Q: What is the starting design, and how does it sit on its target? The binder is a nanobody, and the target is a winged helix-turn-helix domain-containing protein from Streptomyces umbrinus.

Target: MGQGRAAVLQALEDGGTTSEAARRAGVTSATVSEHVRILREAGLTASVRDRNTMLHVPTPLGLSLLTANRSGEVRRRGTESEEAVVC

Starting nanobody: QVQLQESGGGLVQAGESLRLSCAASGGTSRIKVMGWFRQAPGKEREFVASINTGSGETYAMDFVKGRFTISRDNSKNTLYLQMNSLKPEDTAVYYCAAVTFSALVESDDLYHYWGQGTQVTVSS

Structure prediction before any mutation:
């Protein structure tokens, strides 16, 4: 997954509009819309109507990916030349 | 991680009441919406009601309005479903579910965490 797409998924962890995700991820709304389309097709997000607003939210699969990146990548041992930067 | 455990199911007669409980544990601070679903034999699982854990806003399907009340005790991380005037068609396994976003969604595909279910049987 590209870094911009991963940043958009992370920006949507608690849900958000296109413009909210754009602000959090530091990209344009057009870029978010394209990433959200790809994330939705991959089953990582869904788009739901909340009153007058379209809200993008993580699916169970999307949340699992975010959670695994946060908790499962700590404690790499024996590989000093391979430092994983997770963000 | 997050664990949900339902209780309070059983066999009752039509017209009686029953209260279901769902105890939440394990990292519950991320839970923003909790809800109840039910699944009758041979049917798809269906949404019953949900509650926003912060604001207390609730949403319920029309087929249970006036009969079922969803509520939550924040101090105990416990979700309730008060079911009054029970009918045989309310017979189902009832599931507690939760999500980490604030939208009051009906789709079971979007709920992140699920309990094991509790059986409610309403005889005529």

A: Every structure here is predicted, and each verdict on binding is computed from those structures rather than measured. Numbering runs sequentially along each chain, without an antibody scheme.

In the nanobody's CDR3 loop, Phe101 rests on target Val57 and Val105 on target Val48, while His112 hydrogen-bonds to the backbone of target Pro58 and lies against Pro60 and Leu63. Arg30 in CDR1 forms a salt bridge with target Glu13, though it also sits near the target's like-charged Arg70. Glu57 in CDR2 pairs with target Arg51.

Q: Binder Tyr111, in CDR3, only grazes target Pro60. What does the mutation Tyr111→Glu do?

A: Predicted affinity decreases sharply, and the variant has no reliable placement on the target. So slight a contact does not explain so large a loss.

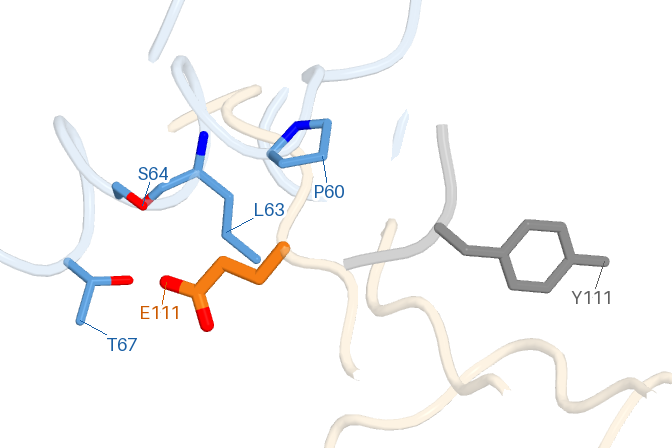
Tyr111→Glu overlaid on the earlier pose near target Pro60 and Leu63, with the old side chain gray, the new one orange and target residues blue. Here and below, any dashes link polar atoms that lie close in one sampled model; the text counts only contacts that most of the models share.

Q: What about Glu57→Arg, at the CDR2 residue that bridges to target Arg51?

A: This variant is more likely to bind, by the model, and becomes the working design. Arg57 forms a salt bridge with target Asp50 and lies against Arg51. The new pairing and packing probably outweigh the repulsion between the two arginines.

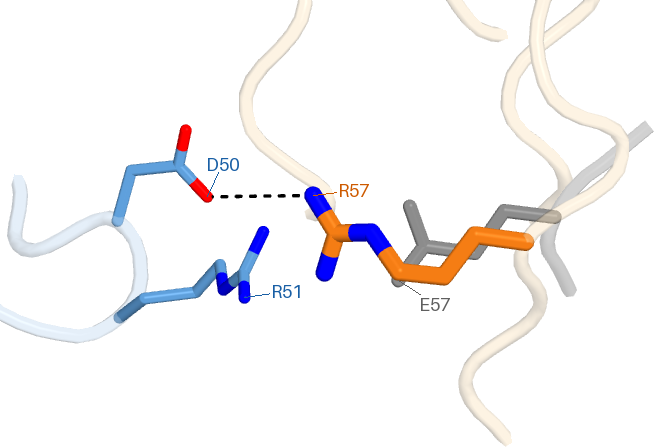
Glu57→Arg beside target Asp50 and Arg51.

Q: In CDR3, Phe101 rests on target Val57. How does Phe101→His fare?

A: By the model, it is far less likely to bind, and no dependable pose emerges. Histidine is smaller and more polar, so it may cover the hydrophobic valine poorly.

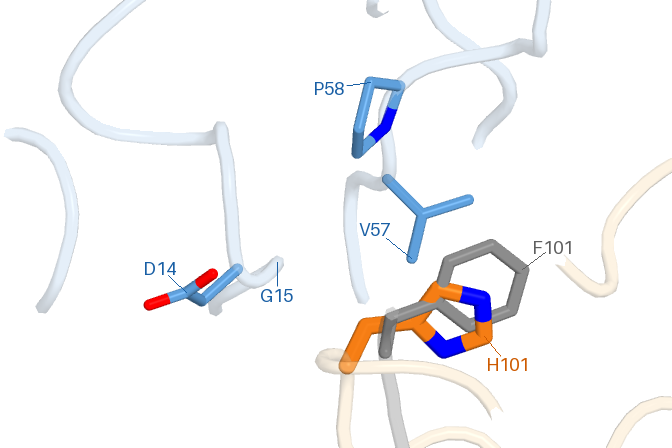
Phe101→His with target Asp14, Gly15, Val57 and Pro58.

Q: And Tyr111→Gly, which removes the side chain at the position brushing target Pro60?

A: Predicted affinity falls steeply, leaving the binding arrangement uncertain. Glycine adds flexibility, and the tyrosine may help hold CDR3 in shape, though its target contacts cannot show that.

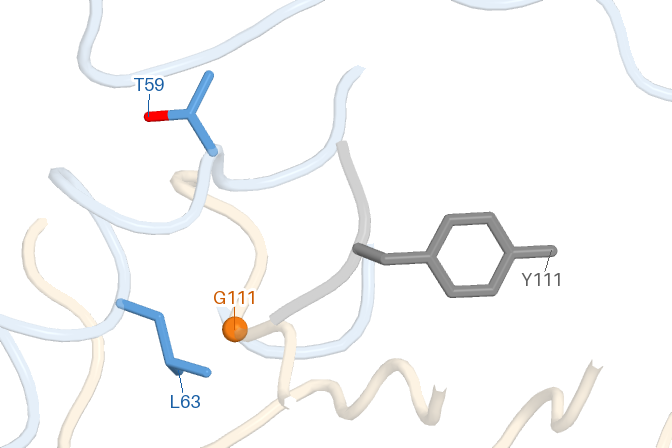
Tyr111→Gly overlaid on the earlier pose near target Thr59 and Leu63.

Q: His112 in CDR3 hydrogen-bonds to the backbone of target Pro58 and touches Pro60 and Leu63. What follows from His112→Tyr?

A: Predicted affinity increases, so Tyr112 joins Arg57 in the working design. Tyrosine keeps those contacts and also presses against Pro58. Its larger ring seems to cover this nonpolar patch better while still offering a hydrogen bond. The gain comes despite binder Arg30 losing a salt bridge to target Asp14, and binder Ala103 losing contact with target Asp50.

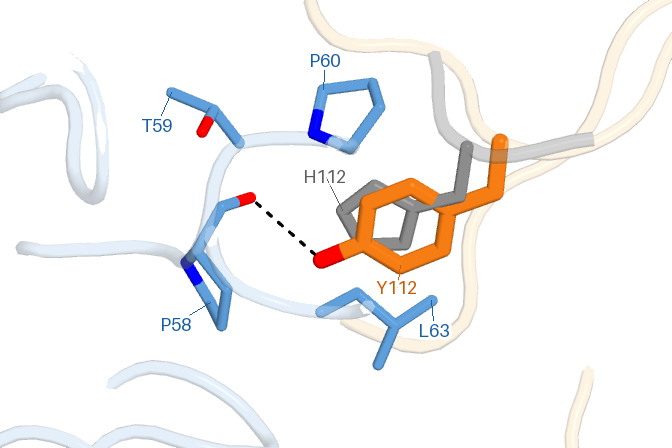
His112→Tyr with target Pro58, Thr59, Pro60 and Leu63.

Q: Leu110, also in CDR3, sits against target Ala46. What happens with Leu110→Val?

A: The model makes binding much less likely. Valine only skims target Val57 and Pro60, and renewed contact between binder Ala103 and target Asp50 does not compensate. The shorter side chain apparently cannot reach Ala46.

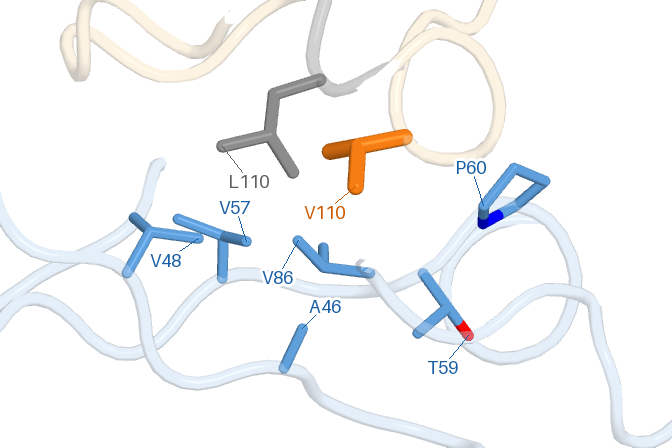
Leu110→Val among target Ala46, Val48, Val57 and Pro60.

Q: Suppose the ring lying on target Val57 is replaced through Phe101→Arg?

A: There is a large decrease in predicted affinity, with no trustworthy pose. A flexible, charged side chain is probably a poor substitute for a flat hydrophobic ring here.

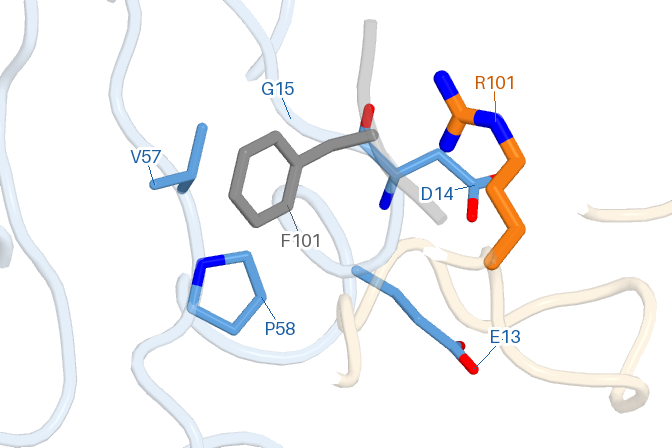
Phe101→Arg overlaid on the earlier pose near target Glu13, Asp14 and Val57.

Q: What does Leu110→Phe do at the contact with target Ala46?

A: This variant is far less likely to bind, by the model, which cannot place it with confidence. Taken with valine, it suggests that hydrophobicity is not enough, and that leucine's length and shape matter.

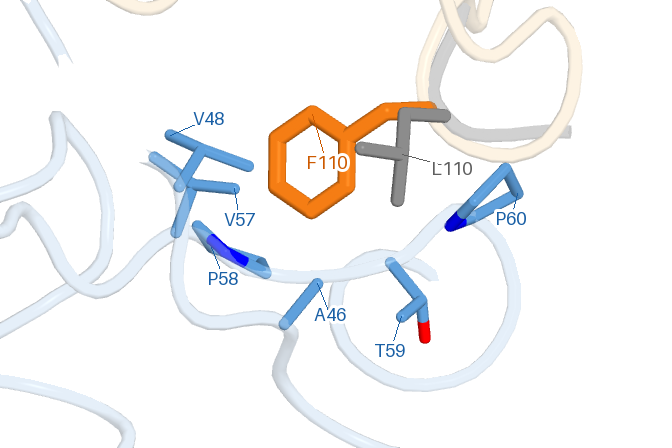
Leu110→Phe overlaid on the earlier pose near target Ala46, Val48 and Val57.

Q: How about Tyr111→Ile, at the light contact with target Pro60?

A: Predicted affinity drops heavily, and the pose is unresolved. A branched hydrophobic side chain seems unable to supply whatever support the tyrosine gives.

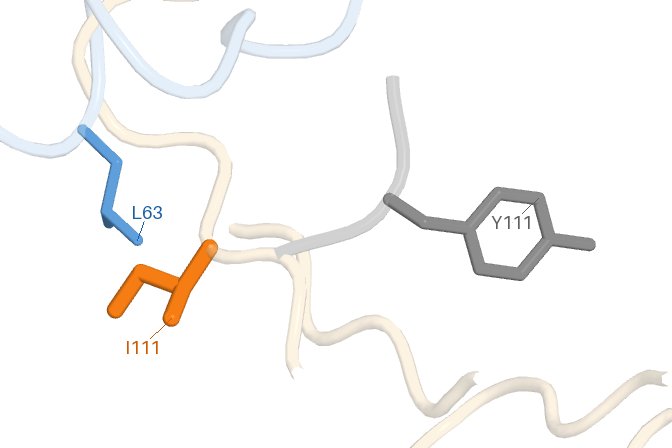
Tyr111→Ile overlaid on the earlier pose near target Leu63.

Q: Ser102 in CDR3 makes only glancing contact with target Asp14 and Asp50. What comes of Ser102→Arg?

A: Binding becomes more likely, by the model, and the working design takes on Arg102. It forms salt bridges with target Glu20 and Asp50 and lies along Leu55, while binder Arg30 regains its bridge to target Asp14. Arginine plausibly suits this spot because its charged tip reaches acids that serine cannot, and its long stem can cover leucine.

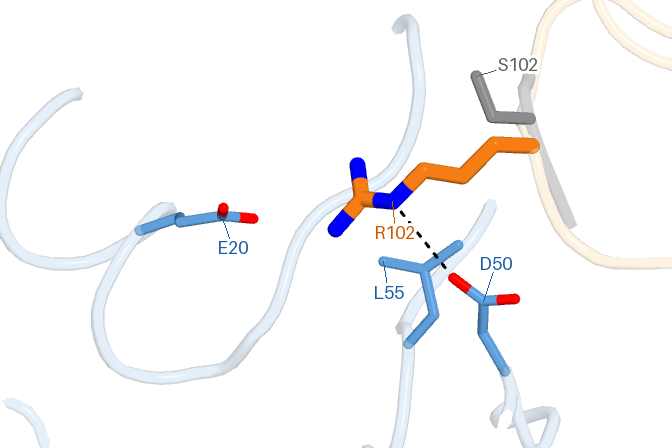
Ser102→Arg with target Glu20, Asp50 and Leu55.

Q: Its CDR3 neighbour Ala103 nestles against target Val48. What is the effect of Ala103→Tyr?

A: Predicted affinity decreases. Tyrosine touches target Gly15, Leu55 and Val57 instead. Binder Arg102 loses its bridge to target Asp50 and its contact with Leu55, and binder Arg57 no longer leans on target Arg51. The bulky ring probably crowds out the neighbouring arginine.

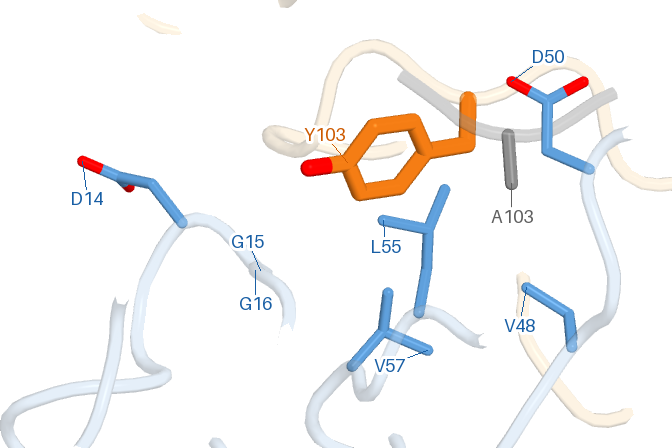
Ala103→Tyr among target Gly15, Val48, Asp50, Leu55 and Val57.

Q: What if the tyrosine skimming target Pro60 changes through Tyr111→Ser?

A: By the model, the variant is much less likely to bind, and it has no convincing pose. A hydroxyl without the aromatic ring appears insufficient.

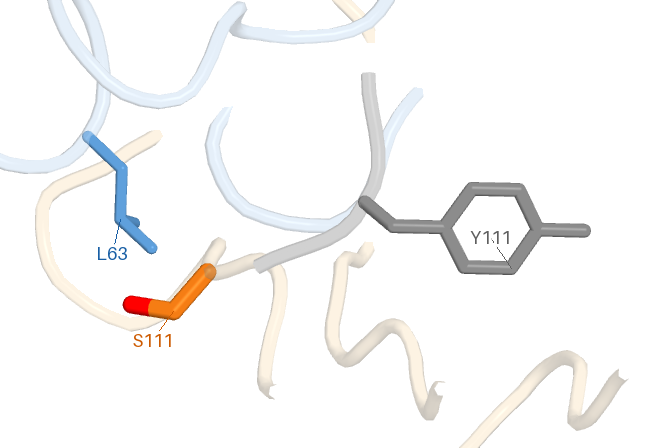
Tyr111→Ser overlaid on the earlier pose near target Leu63.

Q: Binder Tyr112 covers target Pro58, Pro60 and Leu63 and hydrogen-bonds to the Pro58 backbone. Where does Tyr112→Phe lead?

A: To a large decrease in predicted affinity. Phenylalanine still meets Pro60 and Leu63, but both the hydrogen bond and the packing at Pro58 are gone. Since the residues differ only by a hydroxyl, that group likely anchors the ring to the target's backbone.

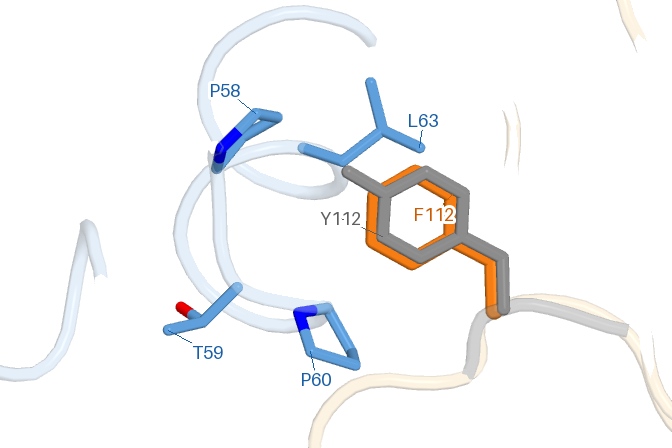
Tyr112→Phe with target Pro58, Thr59, Pro60 and Leu63.

Q: Val105 in CDR3 touches target Val48. How does Val105→Tyr compare?

A: It is far less likely to bind, by the model, and its placement is unreliable. The valine-to-valine contact may leave no room for a large ring.

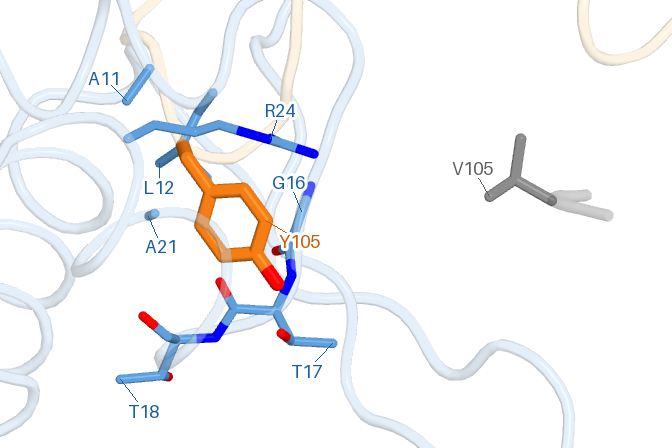
Val105→Tyr overlaid on the earlier pose, with target Leu12, Thr17, Thr18, Ala21 and Arg24.

Q: And Tyr112→Asp, where the tyrosine bonds to target Pro58 and covers Pro60 and Leu63?

A: Predicted affinity decreases greatly, with no clear pose. Aspartate is short and charged, so it presumably neither covers the nonpolar patch nor donates a hydrogen bond to the proline's carbonyl.

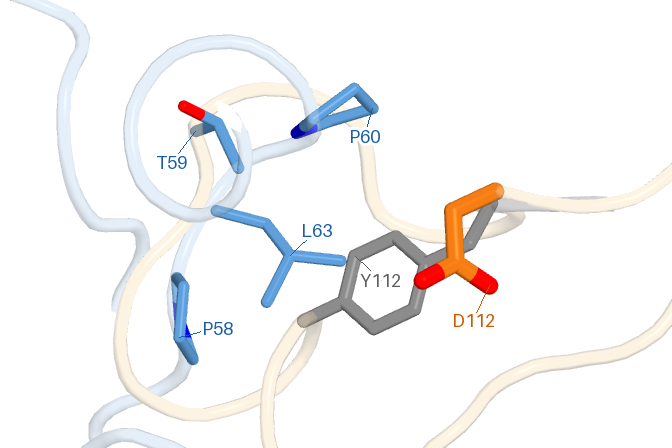
Tyr112→Asp overlaid on the earlier pose near target Pro58, Pro60 and Leu63.

Q: What does Ala103→Val do, given alanine's contact with target Val48?

A: The model rates binding as much less likely. Valine meets target Leu55 and Val57, and binder Phe101 gains contact with target Asp14. However, binder Arg30 loses its bridge to Asp14, and binder Arg102 loses its hold on target Asp50 and Leu55. As with tyrosine, added bulk seems to displace Arg102, though size alone does not explain why valine costs more.

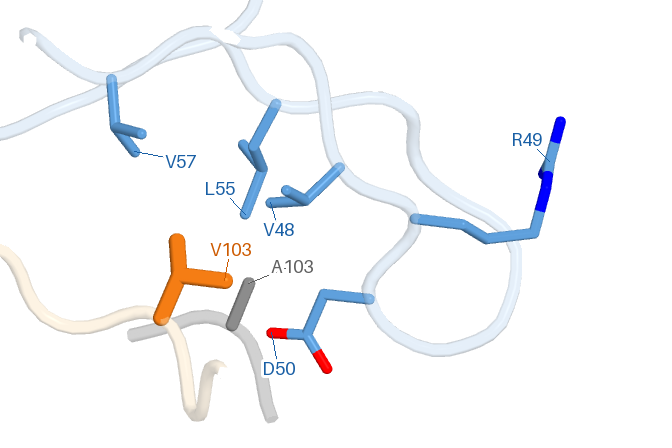
Ala103→Val among target Val48, Asp50, Leu55 and Val57.

Q: What happens with Phe101→Leu, at the contact with target Val57?

A: Predicted affinity drops sharply, and the model settles on no firm pose. Leucine is hydrophobic too, so the position probably depends on the size and flat shape of the phenyl ring.

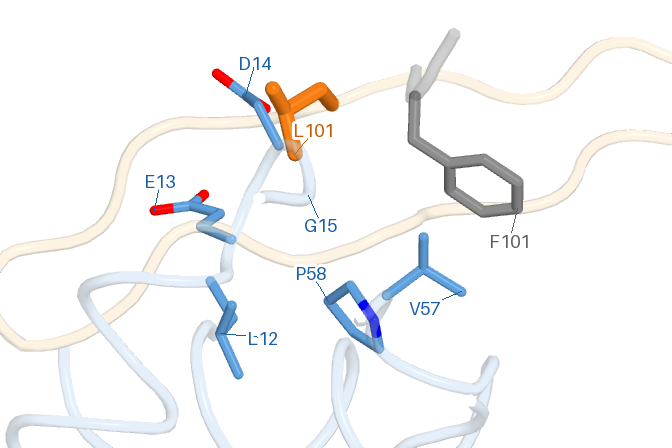
Phe101→Leu overlaid on the earlier pose near target Asp14, Gly15, Val57 and Pro58.

Q: Which design comes out best overall?

A: The one carrying Glu57→Arg, His112→Tyr and Ser102→Arg. By the model, it is far more likely to bind than the starting nanobody, and its interface is predicted with confidence.

Final nanobody: QVQLQESGGGLVQAGESLRLSCAASGGTSRIKVMGWFRQAPGKEREFVASINTGSGRTYAMDFVKGRFTISRDNSKNTLYLQMNSLKPEDTAVYYCAAVTFRALVESDDLYYYWGQGTQVTVSS

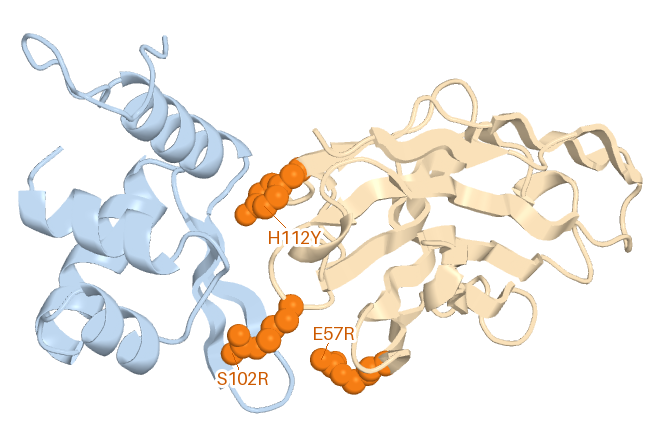
The whole final complex, with the target pale blue, the binder pale orange and the side chains that differ from the start as orange spheres.

Q: So what does this target want from a binder?

A: The predictions favor a closely fitted CDR3 on the target's hydrophobic strand residues: Phe101 on target Val57, small Ala103 and Val105 on target Val48, and Leu110 on target Ala46. Binder position 112 does best with a ring that can also hydrogen-bond to the backbone of target Pro58, with tyrosine ahead of histidine.

Around that core, they favor arginines facing the target's acids: binder Arg30 with Glu13 and Asp14, binder Arg57 with Asp50, and binder Arg102 with Glu20 and Asp50.

On the binder, they argue against enlarging Ala103 or Val105, reshaping Phe101 or Leu110 even with another hydrophobic residue, and removing the hydroxyl of Tyr112. They also favor keeping Tyr111: it hardly meets the target, yet every replacement tried greatly decreases predicted affinity.